User: A lone tryptophan marks one end of a mostly helical site on a Fis family transcriptional regulator from Burkholderiaceae. What does this site want from a minibinder?

The target is: MTRDMLLPLPATIWRRRSLEHHLALAALRSGNCNIELIGRLFRTVYLAYFIHETLSARRSLRPFLICEAALHAIAACIKAAGDWSLSEADGRALEHVLSLHDEQLSTLPSHRIAQADEQLNIFLATDALSPIAPDDDHDT

The starting binder is: MVRRLARLLRAALEKSGRFSPDQIDELVDDTADQISEKPDWWFKNPDDEKDKSPSNQKVIPAIISMVLAWGERNW

Predicted structure:
């Protein structure tokens, strides 16, 4: 374990990542969307979720679930070449999770960010549709 | 598009009265740098014939509104 992994990300680094994520949400709110933008937002929401799970198992997962559902709905509409929209409530949920992620990036030791990046990569290598809702197949 | 965004963003930040000149310089430079580093991935809307006007004009007000709020929270 290197000494640098015990420190938070430098401010220039985490602010740059934060501005990028918020720019992506601003693009979505302005009506500019493609599947690559949705994928970027998915990865950010899931990264925030994985970090959150390492720190507080007692906190609500509802904001992550709302964001996940909103992004899935938009992605489905894009694939169907249909009209899509982002409700004000869903936009606020996305902004909330991005703001939570800002606190994670700016205050947590960088090794916790790296660990969550690894968990995200592991999830992306699986066939699972969501890391958050493992019980969604109970309707059989 | 980046030069126009930078000028409009700077004007909005100055009008707000909430940021020092140094903060305005940093916010404008960081925003412009990030947009310039991304190869048009969100300025281009290849399948949107509904928006024949420069699609970036709809994005510019959204970026400015976001940066104003973001800067107040994080700067």
């Amino acid at each position: 374990m290197t000494r640098d992994m015990l420190l938070p990300l430098p401010a220039t680094i985490w602010r740059r990542r934060s501005l990028e994520h918020h720019l992506a949400l601003a693009a979505l709110r302005s009506g500019n969307c493609n599947i690559e933008l949705i994928g970027r937002l998915f990865r950010t929401v899931y990264l925030a979720y994985f970090i959150h799970e390492t720190l507080s198992a007692r906190r609500s997962l509802r904001p992550f679930l709302i964001c996940e559902a909103a992004l899935h709905a938009i992605a489905a509409c894009i694939k169907a070449a249909g009209d899509w929209s982002l409700s004000e409530a869903d936009g606020r949920a996305l902004e909330h999770v991005l703001s939570l992620h800002d606190e994670q990036l700016s205050t947590l030791p960088s090794h916790r960010i790296a660990q969550a990046d690894e968990q995200l990569n592991i999830f992306l290598a699986t066939d699972a549709l969501s890391p958050i809702a493992p019980d969604d197949d109970h309707d059989t | 598009m980046v030069r126009r965004l930078a000028r409009l963003l700077r004007a909005a930040l100055e009008k707000s009265g909430r940021f020092s000149p140094d903060q305005i310089d940093e916010l404008v430079d960081d925003t412009a740098d990030q947009i310039s580093e991304k190869p048009d991935w969100w300025f281009k809307n290849p399948d949107d014939e509904k928006d024949k006007s420069p699609s970036n004009q709809k994005v510019i007000p959204a970026i400015i509104s976001m940066v104003l709020a973001w800067g107040e929270r994080n700067w």

Reply: Every structure and outcome here is computed, and nothing is measured. From that tryptophan, W14, a target helix presents R15 and R16, then a largely nonpolar stretch of L19, H22, L23, A26 and A27, with E20 alongside. Beyond lie loop residues N32 and N34 and a helix bearing E36, L37 and R40. The binder covers this surface with helices 2 and 3 and the loop between them.

User: What do D30V in helix 2 and S55H in helix 3 do? The original residues only graze target L19 and N32, respectively.

Reply: Predicted affinity is about the same as for the start, which stays the running best. Both new side chains pack against those partners, while binder K38 loses its salt bridge to target E20. The added packing brings no evident net benefit.

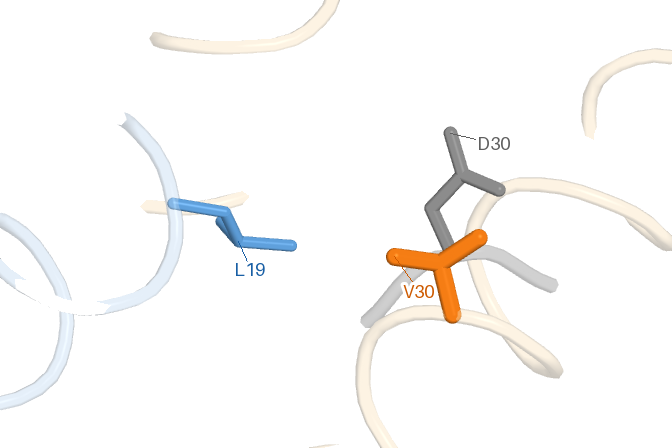
D30V is shown with the old side chain in gray, the new one in orange and target L19 in blue. In every panel, a dashed line is a polar contact in that particular model; some don't hold up in repeat predictions, and the text doesn't count them.

User: What about Q34R, K58Q and N74D? Binder Q34, in helix 2, hydrogen-bonds to the backbone of target R16 and lies against R16, L19, E20 and L23. In helix 3, K58 brushes target S30 and N74 rests on target W14.

Reply: This mutant ranks lower. It has no reliably modelled binding position, so its contacts cannot be read and no single edit can be blamed.

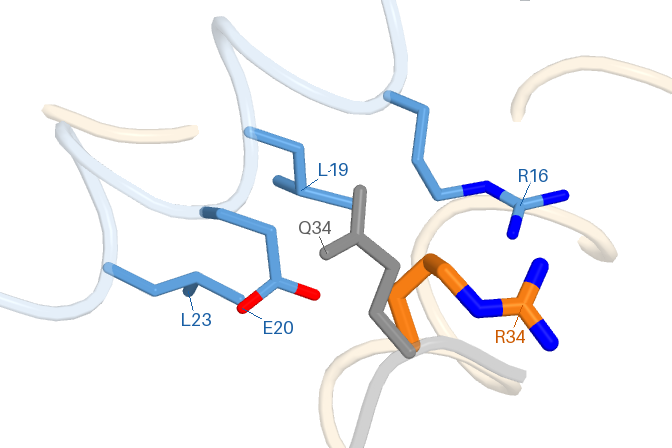
Q34R is shown with target R16, L19, E20 and L23.

User: And M66L alone? That helix 3 methionine sits against target H22, L23 and A26.

Reply: The ranking is essentially unchanged. Leucine keeps target H22 and L23 but lets go of A26, suggesting that a shorter hydrophobic side chain is enough here.

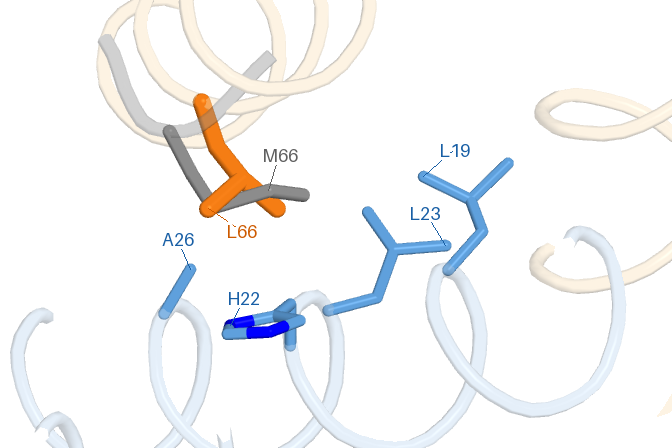
M66L appears beside target L19, H22, L23 and A26.

User: Suppose it is M66V instead, together with V59I, where the helix 3 valine skims target S30 and N32.

Reply: Predicted affinity holds steady. Binder I59 reaches target A27 and S30, while V66 keeps target H22 and A26 but loses L23. Position 66 seems to tolerate smaller nonpolar residues, though the edits could offset each other.

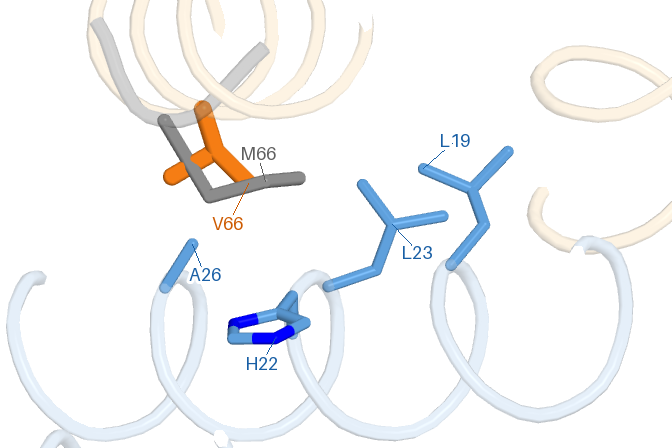
M66V is drawn with target L19, H22, L23 and A26.

User: How do W41N and R73S fare? Binder W41, in the loop, packs against target L37 and R40, and its backbone hydrogen-bonds to N34. Binder R73, in helix 3, forms a salt bridge with target E95.

Reply: They are predicted to destabilize the complex greatly, and no dependable docking arrangement emerges. Losing a broad hydrophobic surface and a charge pair together is a plausible cause, but their shares cannot be separated.

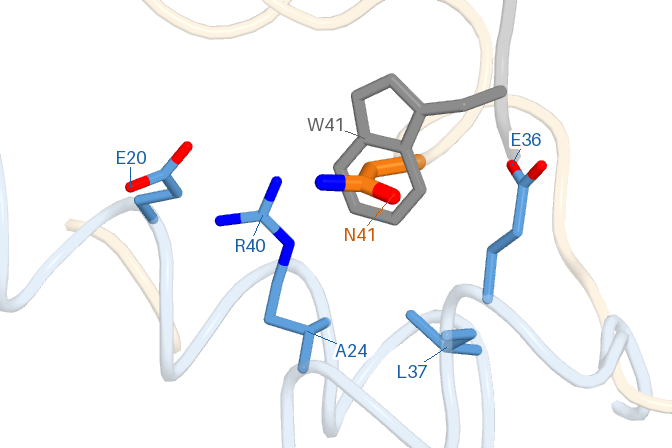
W41N, with the mutant laid onto the earlier design's pose, is shown near target E20, A24, E36, L37 and R40.

User: What of T31F with W70Q? Binder T31, in helix 2, lightly touches target L19 and L23. Binder W70, in helix 3, covers target R15, S18, L19 and H22 and hydrogen-bonds to S18.

Reply: Predicted affinity is lower. The binder shifts, with Q70 keeping the bond to target S18 and leaning on W14, while binder F31 still makes only glancing contact. Either the lost ring at 70 or the added bulk at 31 might be responsible.

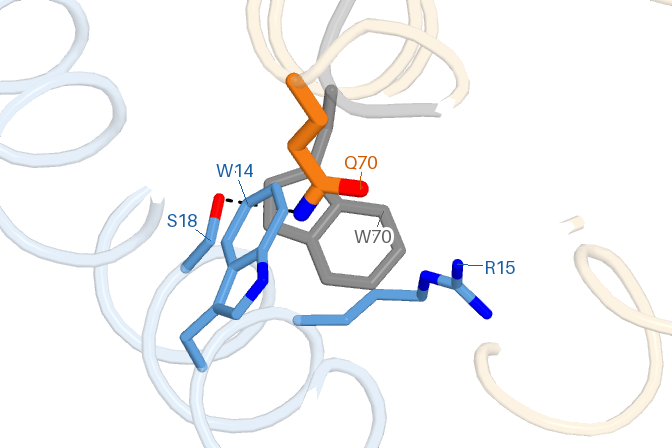
W70Q, with the old binder laid onto the new pose, is shown with target W14, R15 and S18.

User: What if that same tryptophan changes alone, as W70D?

Reply: The mutant ranks level with the running best. Aspartate keeps the hydrogen bond to target S18 but loses the packing and sits near the like-charged target D102. Binder N74 gains its own bond to target S18, which may compensate. The large ring appears dispensable.

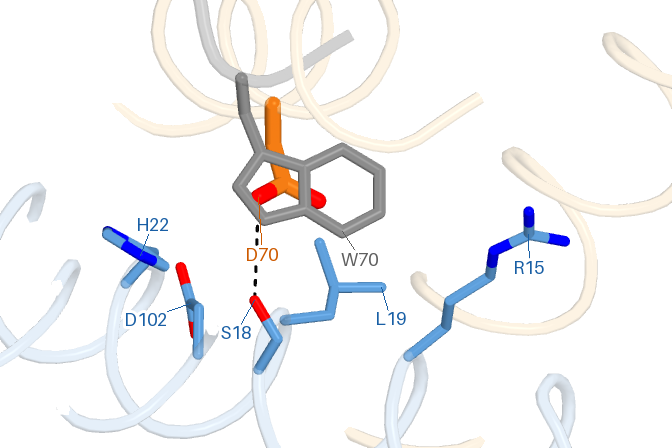
W70D is shown among target R15, S18, L19, H22 and D102.

User: How about Q34W and I63M? The glutamine has that bond to the backbone of target R16, and the helix 3 isoleucine contacts target L23.

Reply: There is no clear change in predicted affinity. Binder W34 gives up the hydrogen bond and lies on target E20, L23 and A24, while M63 spans target L23 and A27. Nonpolar packing may make up for the missing bond.

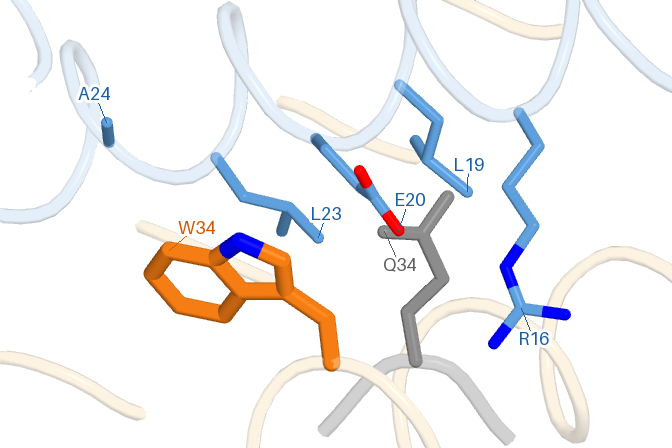
Q34W appears with target R16, L19, E20, L23 and A24.

User: Does V59N matter, given how little the valine touches target S30 and N32?

Reply: It ranks about the same. Asparagine hydrogen-bonds to target N32, but such a bond may only replace those that both amides would make with water.

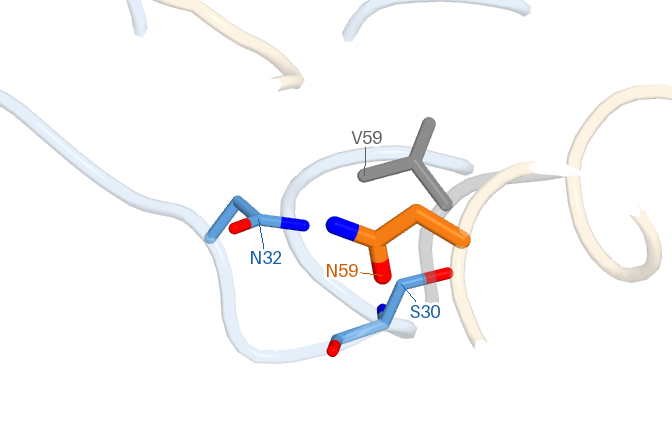
V59N is drawn beside target S30 and N32.

User: And V59W at that lightly touching position, plus W70F where the tryptophan covers the target helix and bonds to its S18?

Reply: The pair is predicted neither to stabilize nor to destabilize the complex. Binder W59 only grazes target S30, and F70 keeps the tryptophan's packing partners without its hydrogen bond. That bond therefore seems optional too.

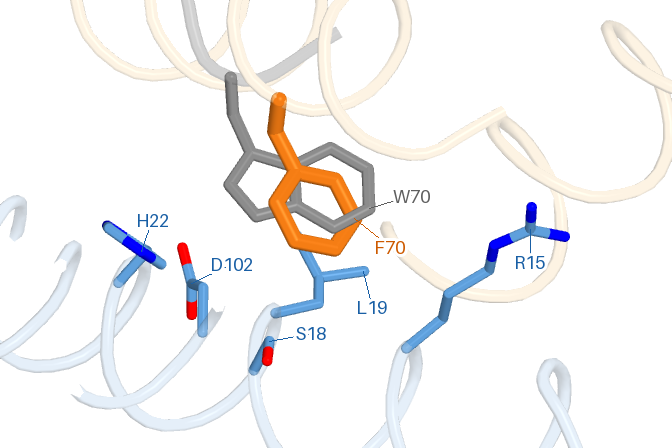
W70F is shown with target R15, S18, L19, H22 and D102.

User: What happens with D30L, K50M and M66W? Binder D30 brushes target L19, loop residue K50 has no lasting contact, and M66 meets target H22, L23 and A26.

Reply: Predicted affinity comes out lower. Binder L30 packs against target R16 and L19, M50 stays unengaged, and W66 keeps target H22 and A26 but not L23. Valine at 66 loses that same contact without a net penalty, so tryptophan's bulk is a likelier cause. Binder D40 also comes near target E36, a possible repulsion.

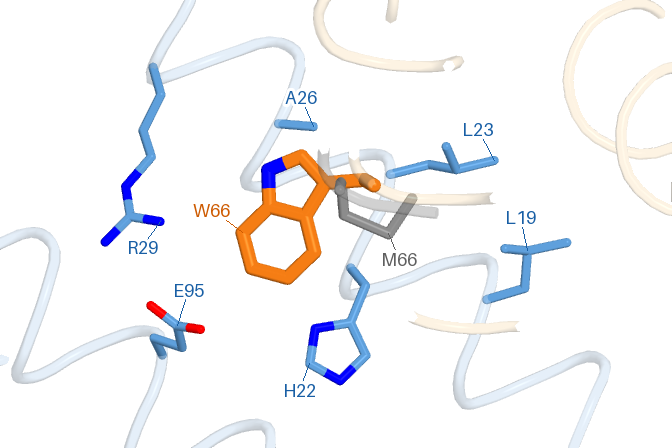
M66W appears among target L19, H22, L23, A26, R29 and E95.

User: What about W42M and N45I in the loop? The tryptophan lies on target L23 and A27, and the asparagine skims target N32 and C33.

Reply: These edits are predicted to destabilize the complex. Binder M42 scarcely reaches target A27 and N32, and I45 has no persistent partner, although binder F43 picks up target A27. A flexible methionine may cover this patch less well than a ring, but neither edit is isolated.

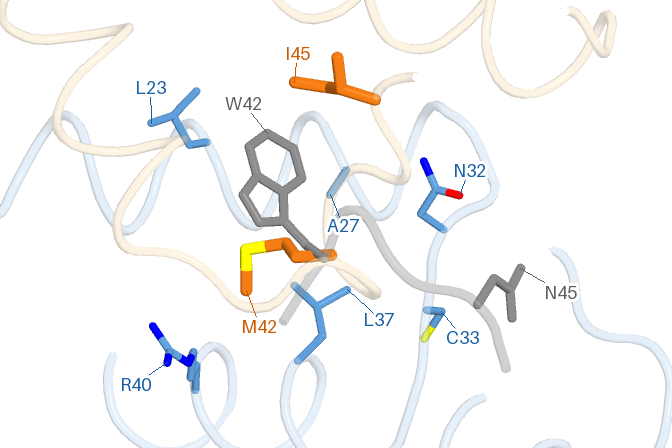
W42M and N45I are shown with target L23, A27, N32, C33, L37 and R40.

User: And T31S, E37R and N74R? Binder T31 grazes target L19 and L23, E37 in helix 2 forms a salt bridge with target R16, and N74 rests on target W14.

Reply: The ranking hardly moves. Binder S31 brushes target L19 and R37 loses the bridge. Binder R74 keeps target W14, adding a salt bridge to D102 and a backbone hydrogen bond to R15. One charge pair may be replacing another.

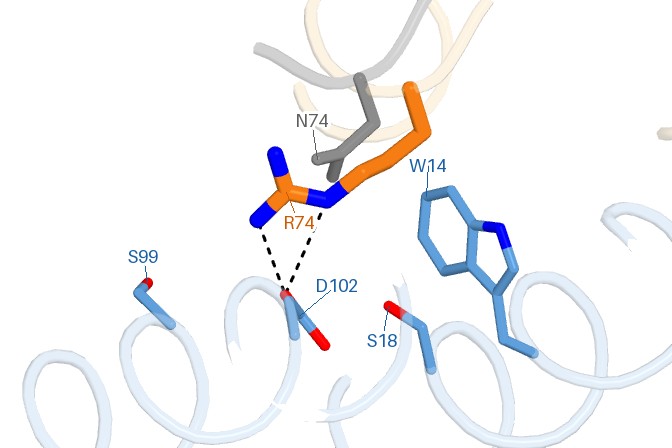
N74R is drawn with target W14, S18, S99 and D102.

User: How do E37D, M66I and R73T compare? The glutamate and arginine pair with target R16 and E95, and the methionine contacts target H22, L23 and A26.

Reply: The mutant ranks lower, and its placement on the target is too uncertain to describe. Shortening one salt-bridge partner and removing another could be costly, though the branched isoleucine may also contribute.

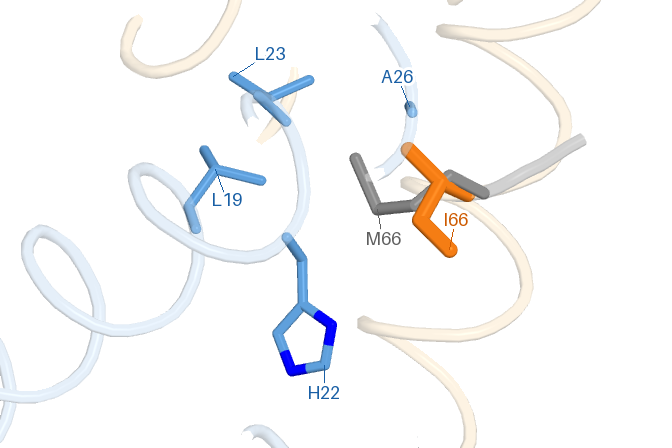
M66I is shown beside target L19, H22, L23 and A26.

User: What do S55D and V67N do? These helix 3 positions make only faint contact with target N32 and L19, respectively.

Reply: Predicted affinity is lower, with no trustworthy bound arrangement. Such faint contacts do not explain the loss. Asparagine might disturb the binder's own helix or packing, but that is conjecture.

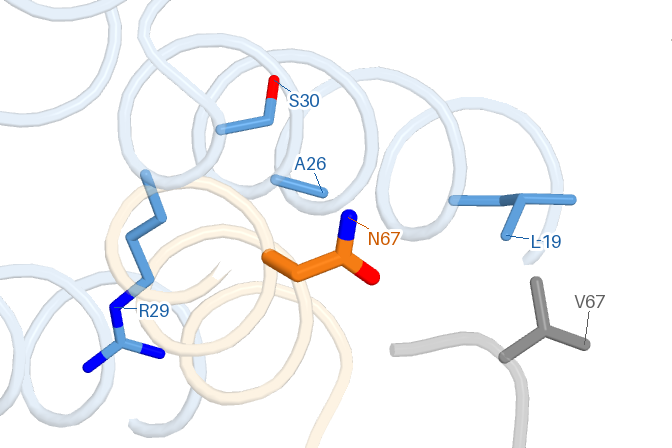
V67N, with the mutant laid onto the earlier design's pose, appears with target L19, A26, R29 and S30.

User: What about K38R and W42F in the loop? The lysine pairs with target E20 near the like-charged R40, and the tryptophan covers target L23 and A27.

Reply: Predicted affinity is far higher, and this mutant becomes the running best, carrying both edits forward. Binder R38 keeps the bridge to target E20 and also packs against it. Binder F42 retains target L23 and A27 and adds a backbone hydrogen bond to N32. Binder D40 bonds to target N34, though near the like-charged E36, which binder W41 now contacts. A smaller ring may let the loop settle more snugly, but the credit belongs to the pair.

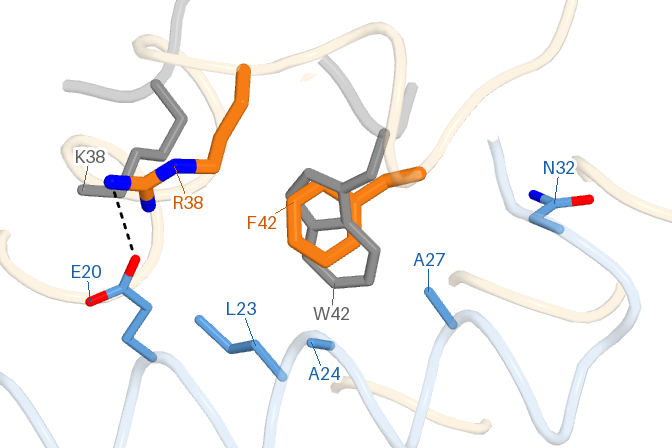
W42F and K38R are shown with target E20, L23, A24, A27 and N32.

User: On that background, what does W75L do? The binder's terminal tryptophan leans on target R15.

Reply: It is predicted to stabilize the complex, so the edit joins the running best. Leucine leans on the same arginine, and the contacts do not explain the gain.

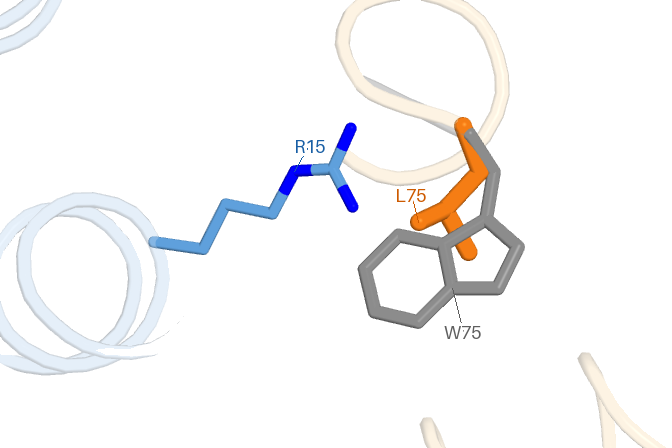
W75L is drawn next to target R15.

User: And adding E26I, W41L and W70T? Binder E26, in helix 2, has no regular partner. Binder W41 now lies on target A24, E36, L37 and R40, and W70 still covers target R15, S18, L19 and H22, bonding to S18.

Reply: This mutant ranks higher and becomes the running best. Binder I26 stays unengaged, T70 just brushes target H22, and L41 packs against target E36 and L37 with a backbone hydrogen bond to N34. Binder R38 switches its salt bridge from target E20 to E36 and leaves the like-charged R40, while binder F42 gains target L37. The smaller leucine may make room for this rearrangement, although no edit is isolated.

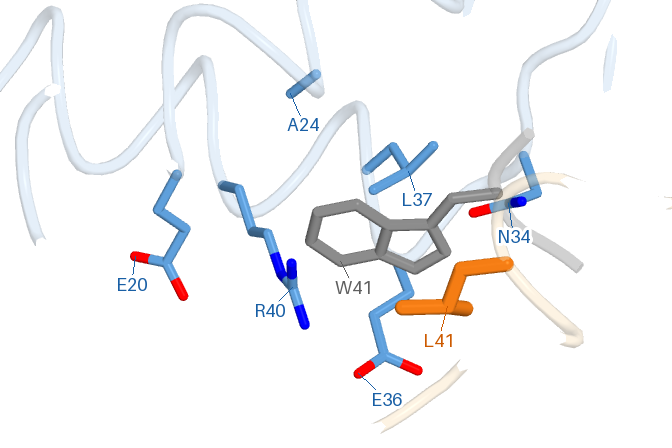
W41L appears with target E20, A24, N34, E36, L37 and R40.

User: Which design is best overall?

Reply: That one, carrying E26I, K38R, W41L, W42F, W70T and W75L. It ranks far higher than the start, and its interface is predicted with confidence.

Its sequence is: MVRRLARLLRAALEKSGRFSPDQIDILVDDTADQISERPDLFFKNPDDEKDKSPSNQKVIPAIISMVLATGERNL

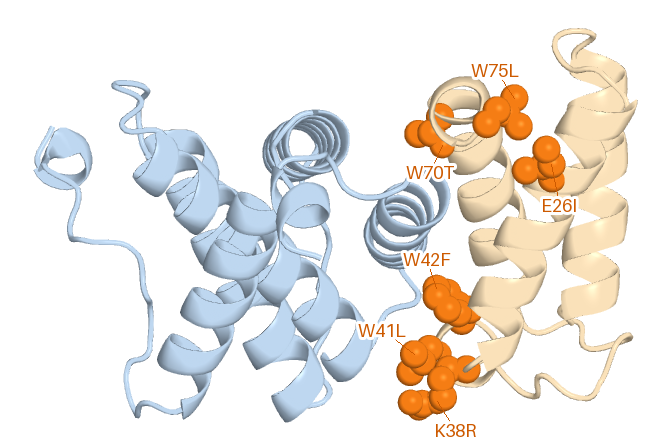
The whole final complex is shown with the target in pale blue, the binder in pale orange and side chains that differ from the start as orange spheres.

User: So what does this target want from a binder?

Reply: The predictions favor nonpolar cover around target L23, supplied by binder I35, F42, I63 and M66. Binder Q34 packs there too and hydrogen-bonds to the backbone of target R16. At binder position 66, methionine and leucine serve about equally.

In the binder's loop, they favor arginine at 38 facing a target glutamate, leucine at 41 against target L37, and phenylalanine at 42 spanning target L23 and L37, with backbone hydrogen bonds to target N32 and N34. These preferences come from combined edits. At the binder's far end, leucine at 75 is favored over tryptophan on its own, and R73 pairs with target D102. Binder position 70 needs no large ring, and extra contacts at 55 and 59 bring no evident gain.

The predictions argue against combinations that put a small polar residue at binder position 41 or 67, take the ring from 42, place arginine at 34 or tryptophan at 66, or remove the charge at 73. Each of those changes comes with other edits, so they are cautions rather than separate rules.